The starting design is a nanobody directed at a gamma-butyrobetaine hydroxylase-like N-terminal domain-containing protein from Planctomycetota. All structures and binding outcomes described here come from computation, not measurement.

Starting nanobody: QVQLQESGGGLVQAGGSLRLSCAVSGITASLVPNYWYRQAPGKQRELVAIIFRDGNTLYADSAKGRFTISRDNTKNTVYLQMDNLKPEDTAVYYCNAEEGYDEYWGQGTQVTVSS

Target: MKTPANIRVHKDDGILELVWADDDVSQIPFRAIRQDCRCAACVDEFTGRQVLDKESVPETIAPEDVSLTGNYALKIRWSDSHDSGLFTWDHLRSIADRLGESASAT

Here is the predicted structure of the unmutated complex.
């Protein structure tokens, strides 16, 4: 689990860009990140089922504040006022990988 | 041989300011992310700030608005400007850098904030 070399918030394009330590680049839509939030309001901690309605997340969702929490995670406050989500570097990498797998399956 | 050496710590009254320096040798600081951590007595080491390769920064909530990480590429040196210091900022402050799979740490500099 490695901190990325760069992190860029592209509000106009709606993406979070991460350049990893090996120079691999991930471009993750804000909406995909928000839809994969794992906090107690979004995921039932006992069953692991997502309780967040993914369709309720606006297409215009954007981070309003990004800060460090713990040693290896981002805390993101979203434009829908949701601020209880923590996103580890490993979690962000997994989101990017899943999106890349979907794209390459074409 | 990579070395990171912190300086600039000391005793300061609450409300005061300090600037910490991290002199980097053996690697080019601007090519990797650089970090400031701190460890208060009896507590786990905590990440305070990151400066990324491209100069973007992130801060812990406890540091936002009061601390500024920066880098001087001509001196290969990373700084932490700490303003409006509080007694709870008392800790040993460490700089850190990661290159590939290697992680480098300084030996730390003590910051003590008195009321």
């Amino acid at each position: 689990m490695k901190t990325p070399a760069n992190i860029r918030v592209h509000k106009d394009d709606g993406i979070l860009e991460l350049v990893w330590a090996d120079d691999d680049v991930s471009q993750i839509p804000f909406r995909a990140i928000r839809q994969d939030c794992r906090c107690a309001a979004c995921v039932d901690e006992f069953t692991g089922r997502q309780v967040l309605d993914k369709e309720s997340v606006p297409e215009t969702i954007a981070p309003e504040d990004v800060s460090l929490t713990g040693n290896y995670a981002l805390k993101i406050r979203w434009s829908d006022s949701h601020d209880s989500g923590l996103f580890t570097w490993d979690h962000l990498r997994s989101i990017a990988d899943r999106l890349g797998e979907s794209a390459s399956a074409t | 041989q990579v070395q990171l050496q912190e300086s600039g710590g000391g005793l300061v009254q609450a409300g005061g300011s300090l600037r910490l320096s991290c002199a980097v040798s053996g690697i080019t600081a601007s090519l990797v992310p650089n970090y400031w951590y701190r460890q208060a007595p009896g507590k786990q080491r905590e990440l305070v700030a990151i400066i990324f390769r491209d100069g973007n920064t992130l801060y812990a909530d406890s540091a936002k608005g009061r601390f500024t990480i920066s880098r001087d590429n001509t001196k290969n040196t990373v700084y932490l400007q700490m303003d409006n210091l509080k007694p709870e900022d008392t800790a040993v402050y460490y700089c850190n850098a990661e290159e590939g799979y290697d992680e480098y740490w300084g030996q730390g500099t003590q910051v003590t904030v008195s009321s």

Residues are numbered sequentially along each chain, without an antibody numbering scheme.

The nanobody leans mainly on CDR2. Its F52 lies along target residues T3 to I7, while its R53 and D54 form salt bridges with target D23 and R8. Binder L47, I50 and L58 gather around target L68, on a strand that also hydrogen-bonds to the backbone of binder Y59. Nearby, framework residues D61 and K64 pair with target K75 and D65. CDR1 meets target T3 and A5, and CDR3 reaches target K2.

Each step makes one or two replacements in the template, meaning the best nanobody so far.

## Step 1: positions 52 and 102

The replacements are F to Q at position 52, whose ring covers target T3 to I7, and D to Q at position 102, which only grazes target K2. The variant is predicted to bind far worse and is dropped. It has no reliable pose to inspect, but losing the broad aromatic contact seems a likelier cause than altering a marginal one.

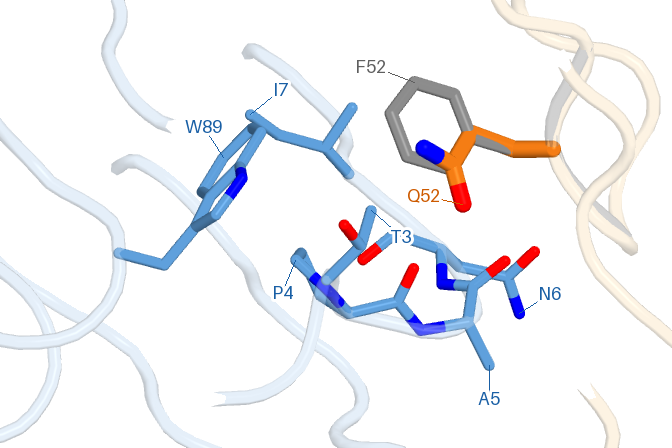
F to Q at position 52, overlaid on the template's pose, with the old side chain gray, the new one orange, and target T3 to I7 and W89 blue. The close-ups each come from a single predicted structure, whose polar contacts are dashed; the description keeps to bonds found in a majority of the models.

## Step 2: positions 54 and 58

D to S at position 54 comes with L to I at position 58. The aspartate touches target N6 and pairs with R8, and the leucine rests on target V66 and L68. Together these replacements are predicted to impair binding severely.

Binder S54 hydrogen-bonds to target N6, I58 shifts onto target S67, L68 and L74, and F52 loses target A5. Isoleucine branches closer to the backbone and may disturb the fit of CDR2, though the serine could also be responsible.

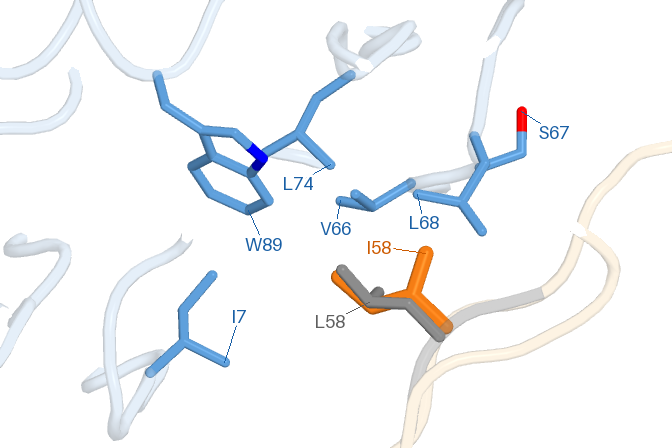
L to I at position 58, among target V66, S67, L68 and L74.

## Step 3: positions 54 and 101

This step makes D to N at position 54, beside target N6 and R8, and Y to D at position 101, where the ring leans on target K2. The variant is predicted to bind better and becomes the template.

Binder N54 keeps the contacts with target N6 but gives up the salt bridge to R8, while binder D101 forms one with target K2. A carboxylate suits that lysine, and the R8 pairing appears dispensable, but neither replacement can be credited separately.

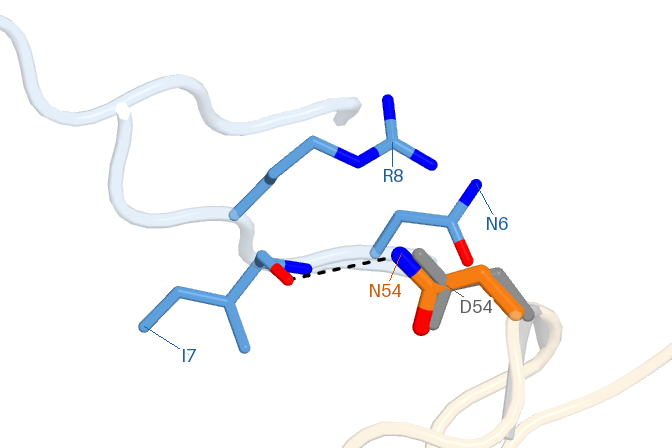
D to N at position 54, beside target N6, I7 and R8.

## Step 4: positions 59 and 98

Y to F at position 59 removes a hydroxyl from a residue that binds target L68 through its backbone. E to N at position 98 shortens and neutralizes a side chain that brushes target K2. The pair is predicted to improve binding, and both are carried forward.

The backbone bond persists, and binder N98 settles against target K2. Binder Y37 gains a hydrogen bond to that lysine, and I50 takes over from F52 against target T3. A closer fit around the target's N-terminus may explain the gain.

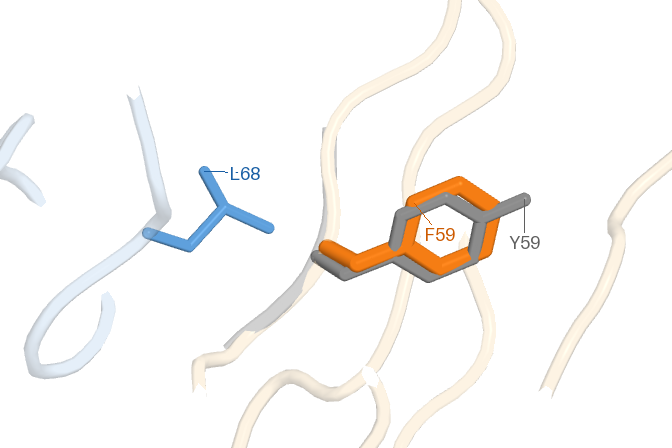
Y to F at position 59, next to target L68.

## Step 5: positions 53 and 98

R to N at position 53 is combined with N to Y at position 98. The arginine contacts target A5 and N6 and pairs with D23, and the asparagine touches target K2. By the model, this variant is less likely to bind, so the template stays.

Binder N53 still holds target A5 and N6, and Y98 hydrogen-bonds to the backbone of target M1. However, the D23 salt bridge disappears, as does one between binder E103 and target K2. The new hydrogen bonds may not repay those losses.

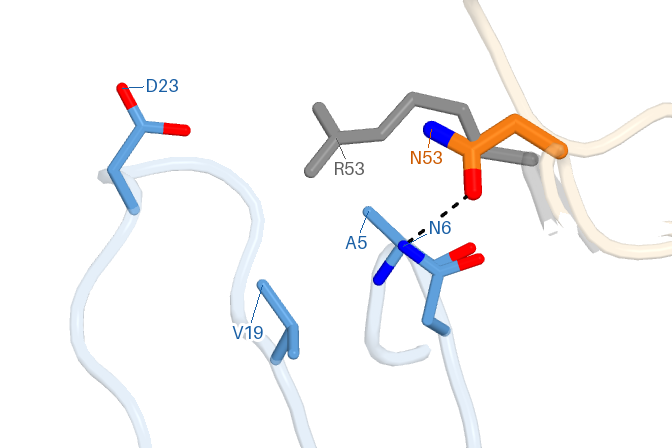
R to N at position 53, with target A5, N6, V19 and D23.

## Step 6: positions 52 and 54

Here the replacements are F to L at position 52, which spans target P4 to I7, and N to S at position 54, which hydrogen-bonds to target N6 and I7. Predicted binding is much worse, and no dependable pose emerges. Leucine is hydrophobic but lacks the flat face that may be needed here, although its effect cannot be separated from the serine's.

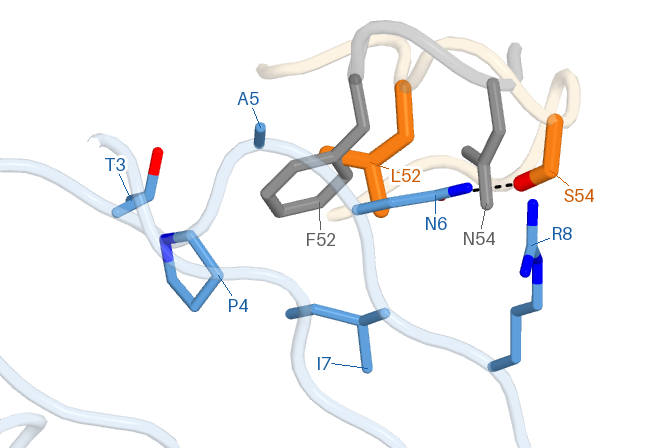
F to L at position 52 and N to S at position 54, along target T3 to R8.

## Step 7: positions 54 and 59

N to Y at position 54 enlarges the residue beside target N6 and I7, while F to N at position 59 changes the backbone partner of target L68. The model finds this variant far less likely to bind and cannot place it with certainty. Tyrosine might crowd the CDR2 turn, or the ring at 59 might support the nanobody's own structure.

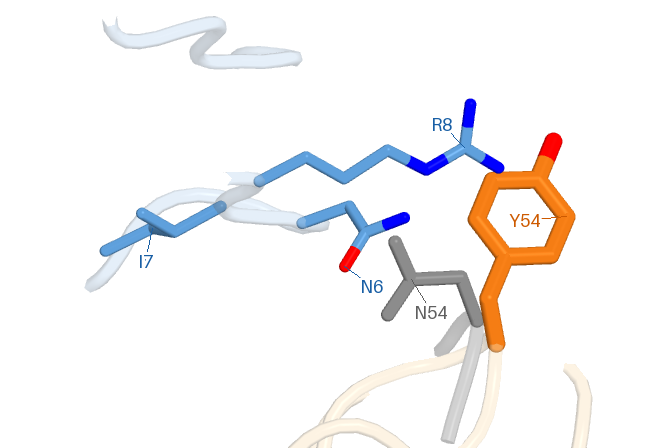
N to Y at position 54, near target N6, I7 and R8.

## Step 8: positions 33 and 50

P to V at position 33, against target A5, accompanies I to M at position 50, against target T3 and L68. Predicted binding is about the same, and neither is kept.

Binder V33 still touches target A5, while M50 retains only target L68. Elsewhere, binder D101 regains its salt bridge to target K2, but other contacts lapse, including that of binder R53 with target D23. Both positions seem to tolerate another nonpolar side chain.

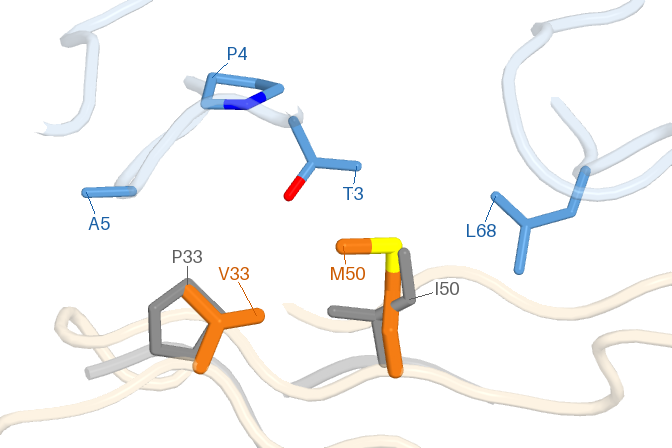
P to V at position 33 and I to M at position 50, with target T3, P4, A5 and L68.

## Step 9: positions 56 and 103

The step pairs N to E at position 56, which hydrogen-bonds to the backbone of target I7, with E to D at position 103, which forms a salt bridge with target K2. The variant is predicted to bind about as well as the template, which is retained.

Binder E56 now simply rests against target I7, and the shorter D103 makes no lasting contact. Neither of the original polar interactions appears essential.

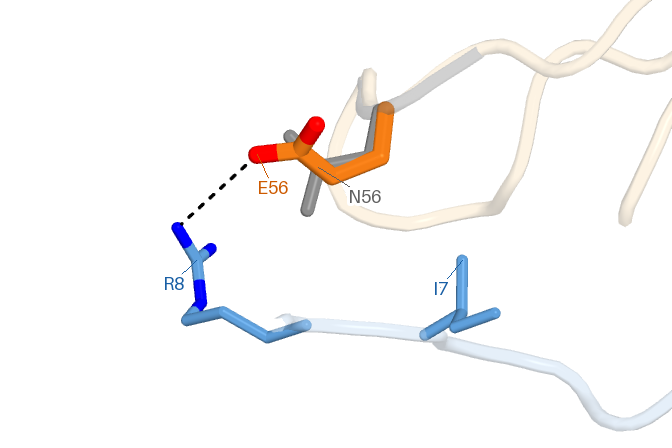
N to E at position 56, beside target I7 and R8.

## Step 10: positions 56 and 98

N to D at position 56 removes the amide that bonds to the backbone of target I7, and N to F at position 98 puts a ring where asparagine meets target K2. The combination is predicted to impair binding.

Binder D56 gains a salt bridge with target R8 and F98 stays on target K2, but N54 loses its hydrogen bond to target I7. As in step 5, an aromatic residue at 98 accompanies a decline, so bulk there may be unwelcome.

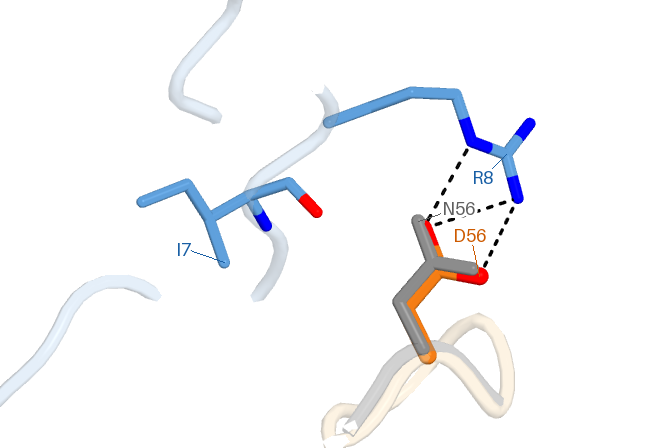
N to D at position 56, with target I7 and R8.

## Step 11: positions 53 and 54

Two neighbors change, R to S at position 53 and N to Y at position 54. Between them, the old residues engage target A5, N6, I7 and D23. The result is predicted to bind far worse.

Binder S53 hydrogen-bonds to target N6 but loses both the backbone bond to A5 and the salt bridge to D23. Binder Y54 lies against target N6 and R8 without the former hydrogen bonds. Packing is probably a poor substitute for this polar network.

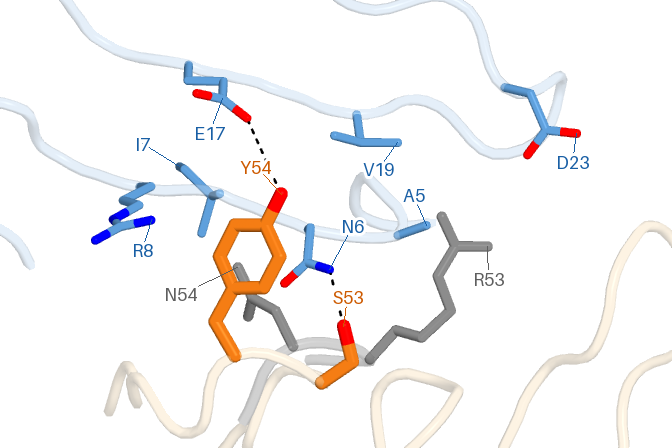
R to S at position 53 and N to Y at position 54, facing target A5 to R8 and D23.

## Step 12: position 59

F to Y at position 59 restores the starting residue at the backbone contact with target L68. By the model, binding is essentially unchanged, and the template keeps F59.

The backbone bond remains, although binder Y37 and E103 let go of target K2. The hydroxyl seems to matter little, which points to N98 as the likelier source of the gain in step 4.

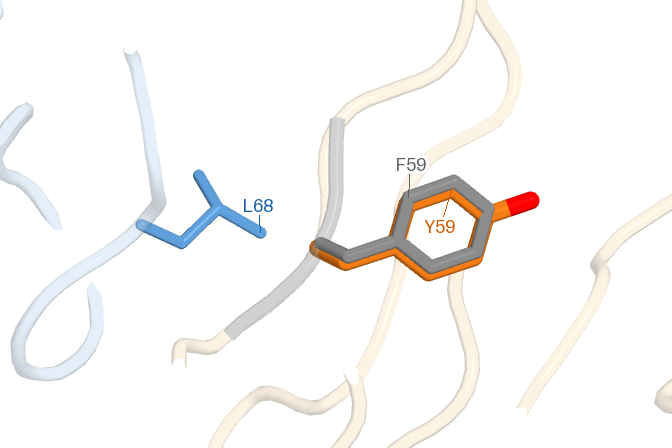
F to Y at position 59, next to target L68.

## Step 13: positions 33 and 98

P to N at position 33 makes the contact with target A5 polar, and N to Q at position 98 lengthens the side chain on target K2. These replacements are predicted to impair binding greatly.

Binder N33 hydrogen-bonds to the backbone of target P4 and A5, while binder F52 loses its contact with those same residues. Binder Q98 only skims target K2 and T3. The new bonds may come at the expense of the aromatic packing, though either replacement could contribute.

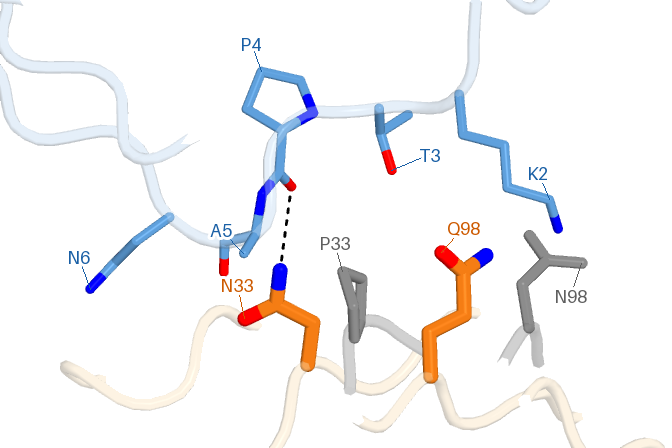
P to N at position 33 and N to Q at position 98, along target K2 to N6.

## Step 14: position 58

The only replacement is L to Q at position 58, where leucine sits against target V66 and L68. The variant is far less likely to bind, by the model, and has no convincing pose. Glutamine is similar in size, so the probable problem is burying a polar amide against a hydrophobic patch.

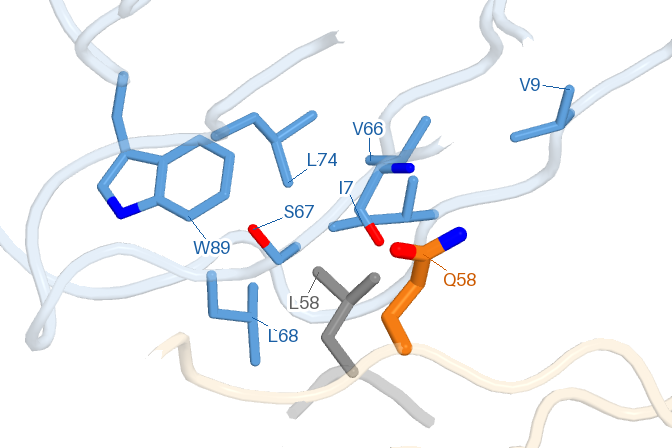
L to Q at position 58, among target I7, V66, L68, L74 and W89.

## Step 15: position 35

Y to W at position 35 enlarges a residue that both touches and hydrogen-bonds to target T3. This variant is predicted to bind worse.

Binder W35 still touches target T3, but without the hydrogen bond. Binder Y37 switches from target K2 to N71, and the backbone bond of binder L47 moves from target N71 to G70. The larger ring seems to nudge the surrounding interface out of place.

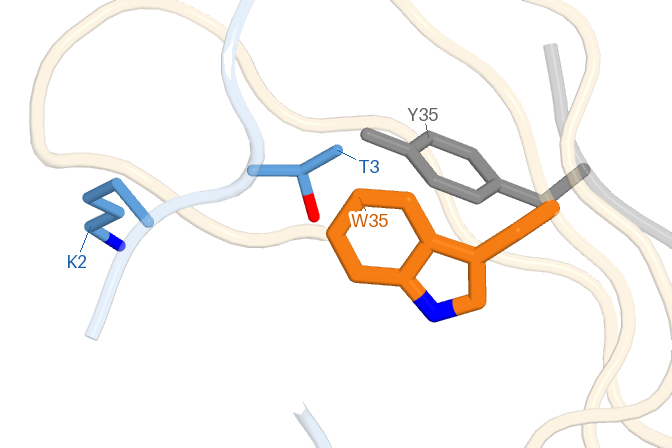
Y to W at position 35, beside target K2 and T3.

## Step 16: position 52

F to Q at position 52 is now made alone, removing the ring that lies across target P4 to I7. Predicted binding is much worse, with no trustworthy pose. This replacement is therefore enough to cause a loss like that in step 1, presumably because a flexible amide cannot reproduce the ring's broad contact.

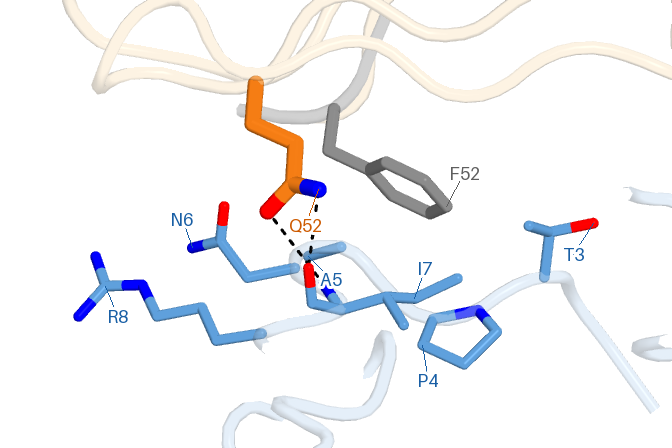
F to Q at position 52, along target T3 to R8.

## Step 17: positions 52 and 54

F to W at position 52, over target P4 to I7, is joined by N to E at position 54, beside target N6 and I7. The pair is predicted to impair binding severely, and the model settles on no clear arrangement. Tryptophan may be too large for the site, but the longer, charged glutamate could equally be at fault.

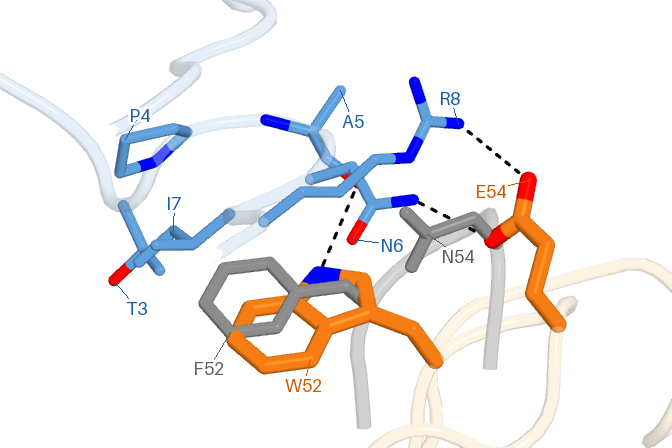
F to W at position 52 and N to E at position 54, with target T3 to R8.

## Step 18: position 35

Y to H at position 35 puts a smaller ring where tyrosine touches and hydrogen-bonds to target T3. The variant is predicted to bind better and becomes the template.

Binder H35 preserves both interactions. Binder P33 and F52 now also reach target T3, and L58 reaches target I7, although Y37 loses its bond to target K2. Taken with step 15, this suggests that a compact hydrogen-bonding ring lets the surfaces close together.

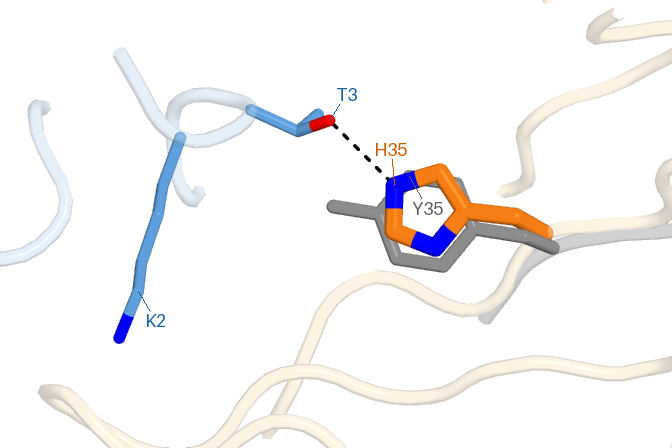
Y to H at position 35, beside target K2 and T3.

## The resulting design and the target's preferences

The best design overall is the template from step 18: QVQLQESGGGLVQAGGSLRLSCAVSGITASLVPNHWYRQAPGKQRELVAIIFRNGNTLFADSAKGRFTISRDNTKNTVYLQMDNLKPEDTAVYYCNANEGDDEYWGQGTQVTVSS

It carries Y to H at position 35, D to N at 54, Y to F at 59, E to N at 98 and Y to D at 101. It is predicted to bind far better than the starting nanobody, with a confidently modelled interface.

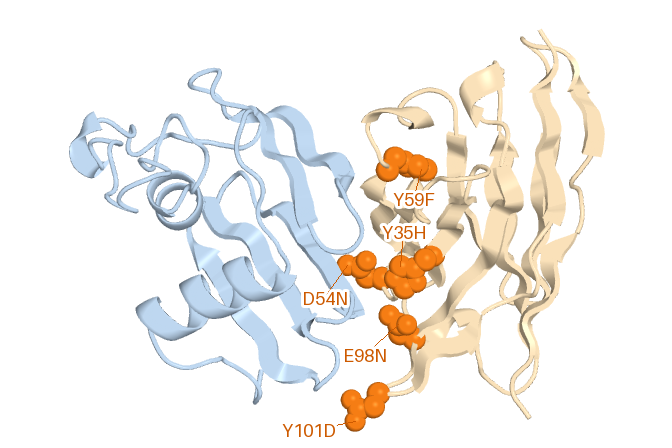
The whole final complex, with the target pale blue, the binder pale orange and the side chains that differ from the start as orange spheres.

The predictions favor a binder that grips two stretches of the target, T3 to I7 and V66 to L68. The clearest needs are phenylalanine at binder position 52 and leucine at 58, supported by nonpolar residues at 33, 47 and 50. At 35, a small ring that hydrogen-bonds to target T3 does best.

Around this core, the favored design keeps R53 paired with target D23, a compact N54 beside target N6, and framework salt bridges to target D65 and K75. The evidence for 53 and 54 comes only from paired replacements, and the framework contacts are untested. Position 59 binds through its backbone and accepts F or Y. In CDR3, N98 and D101 accompany predicted gains but hold no steady contact in the final complex, so their role is uncertain.

The predictions argue against glutamine at 52 or 58 and tryptophan at 35, and more tentatively against other replacements at 52 and bulky rings at 54 or 98. An extra hydrogen bond or salt bridge is no assurance of better predicted binding if it disturbs the fit already there.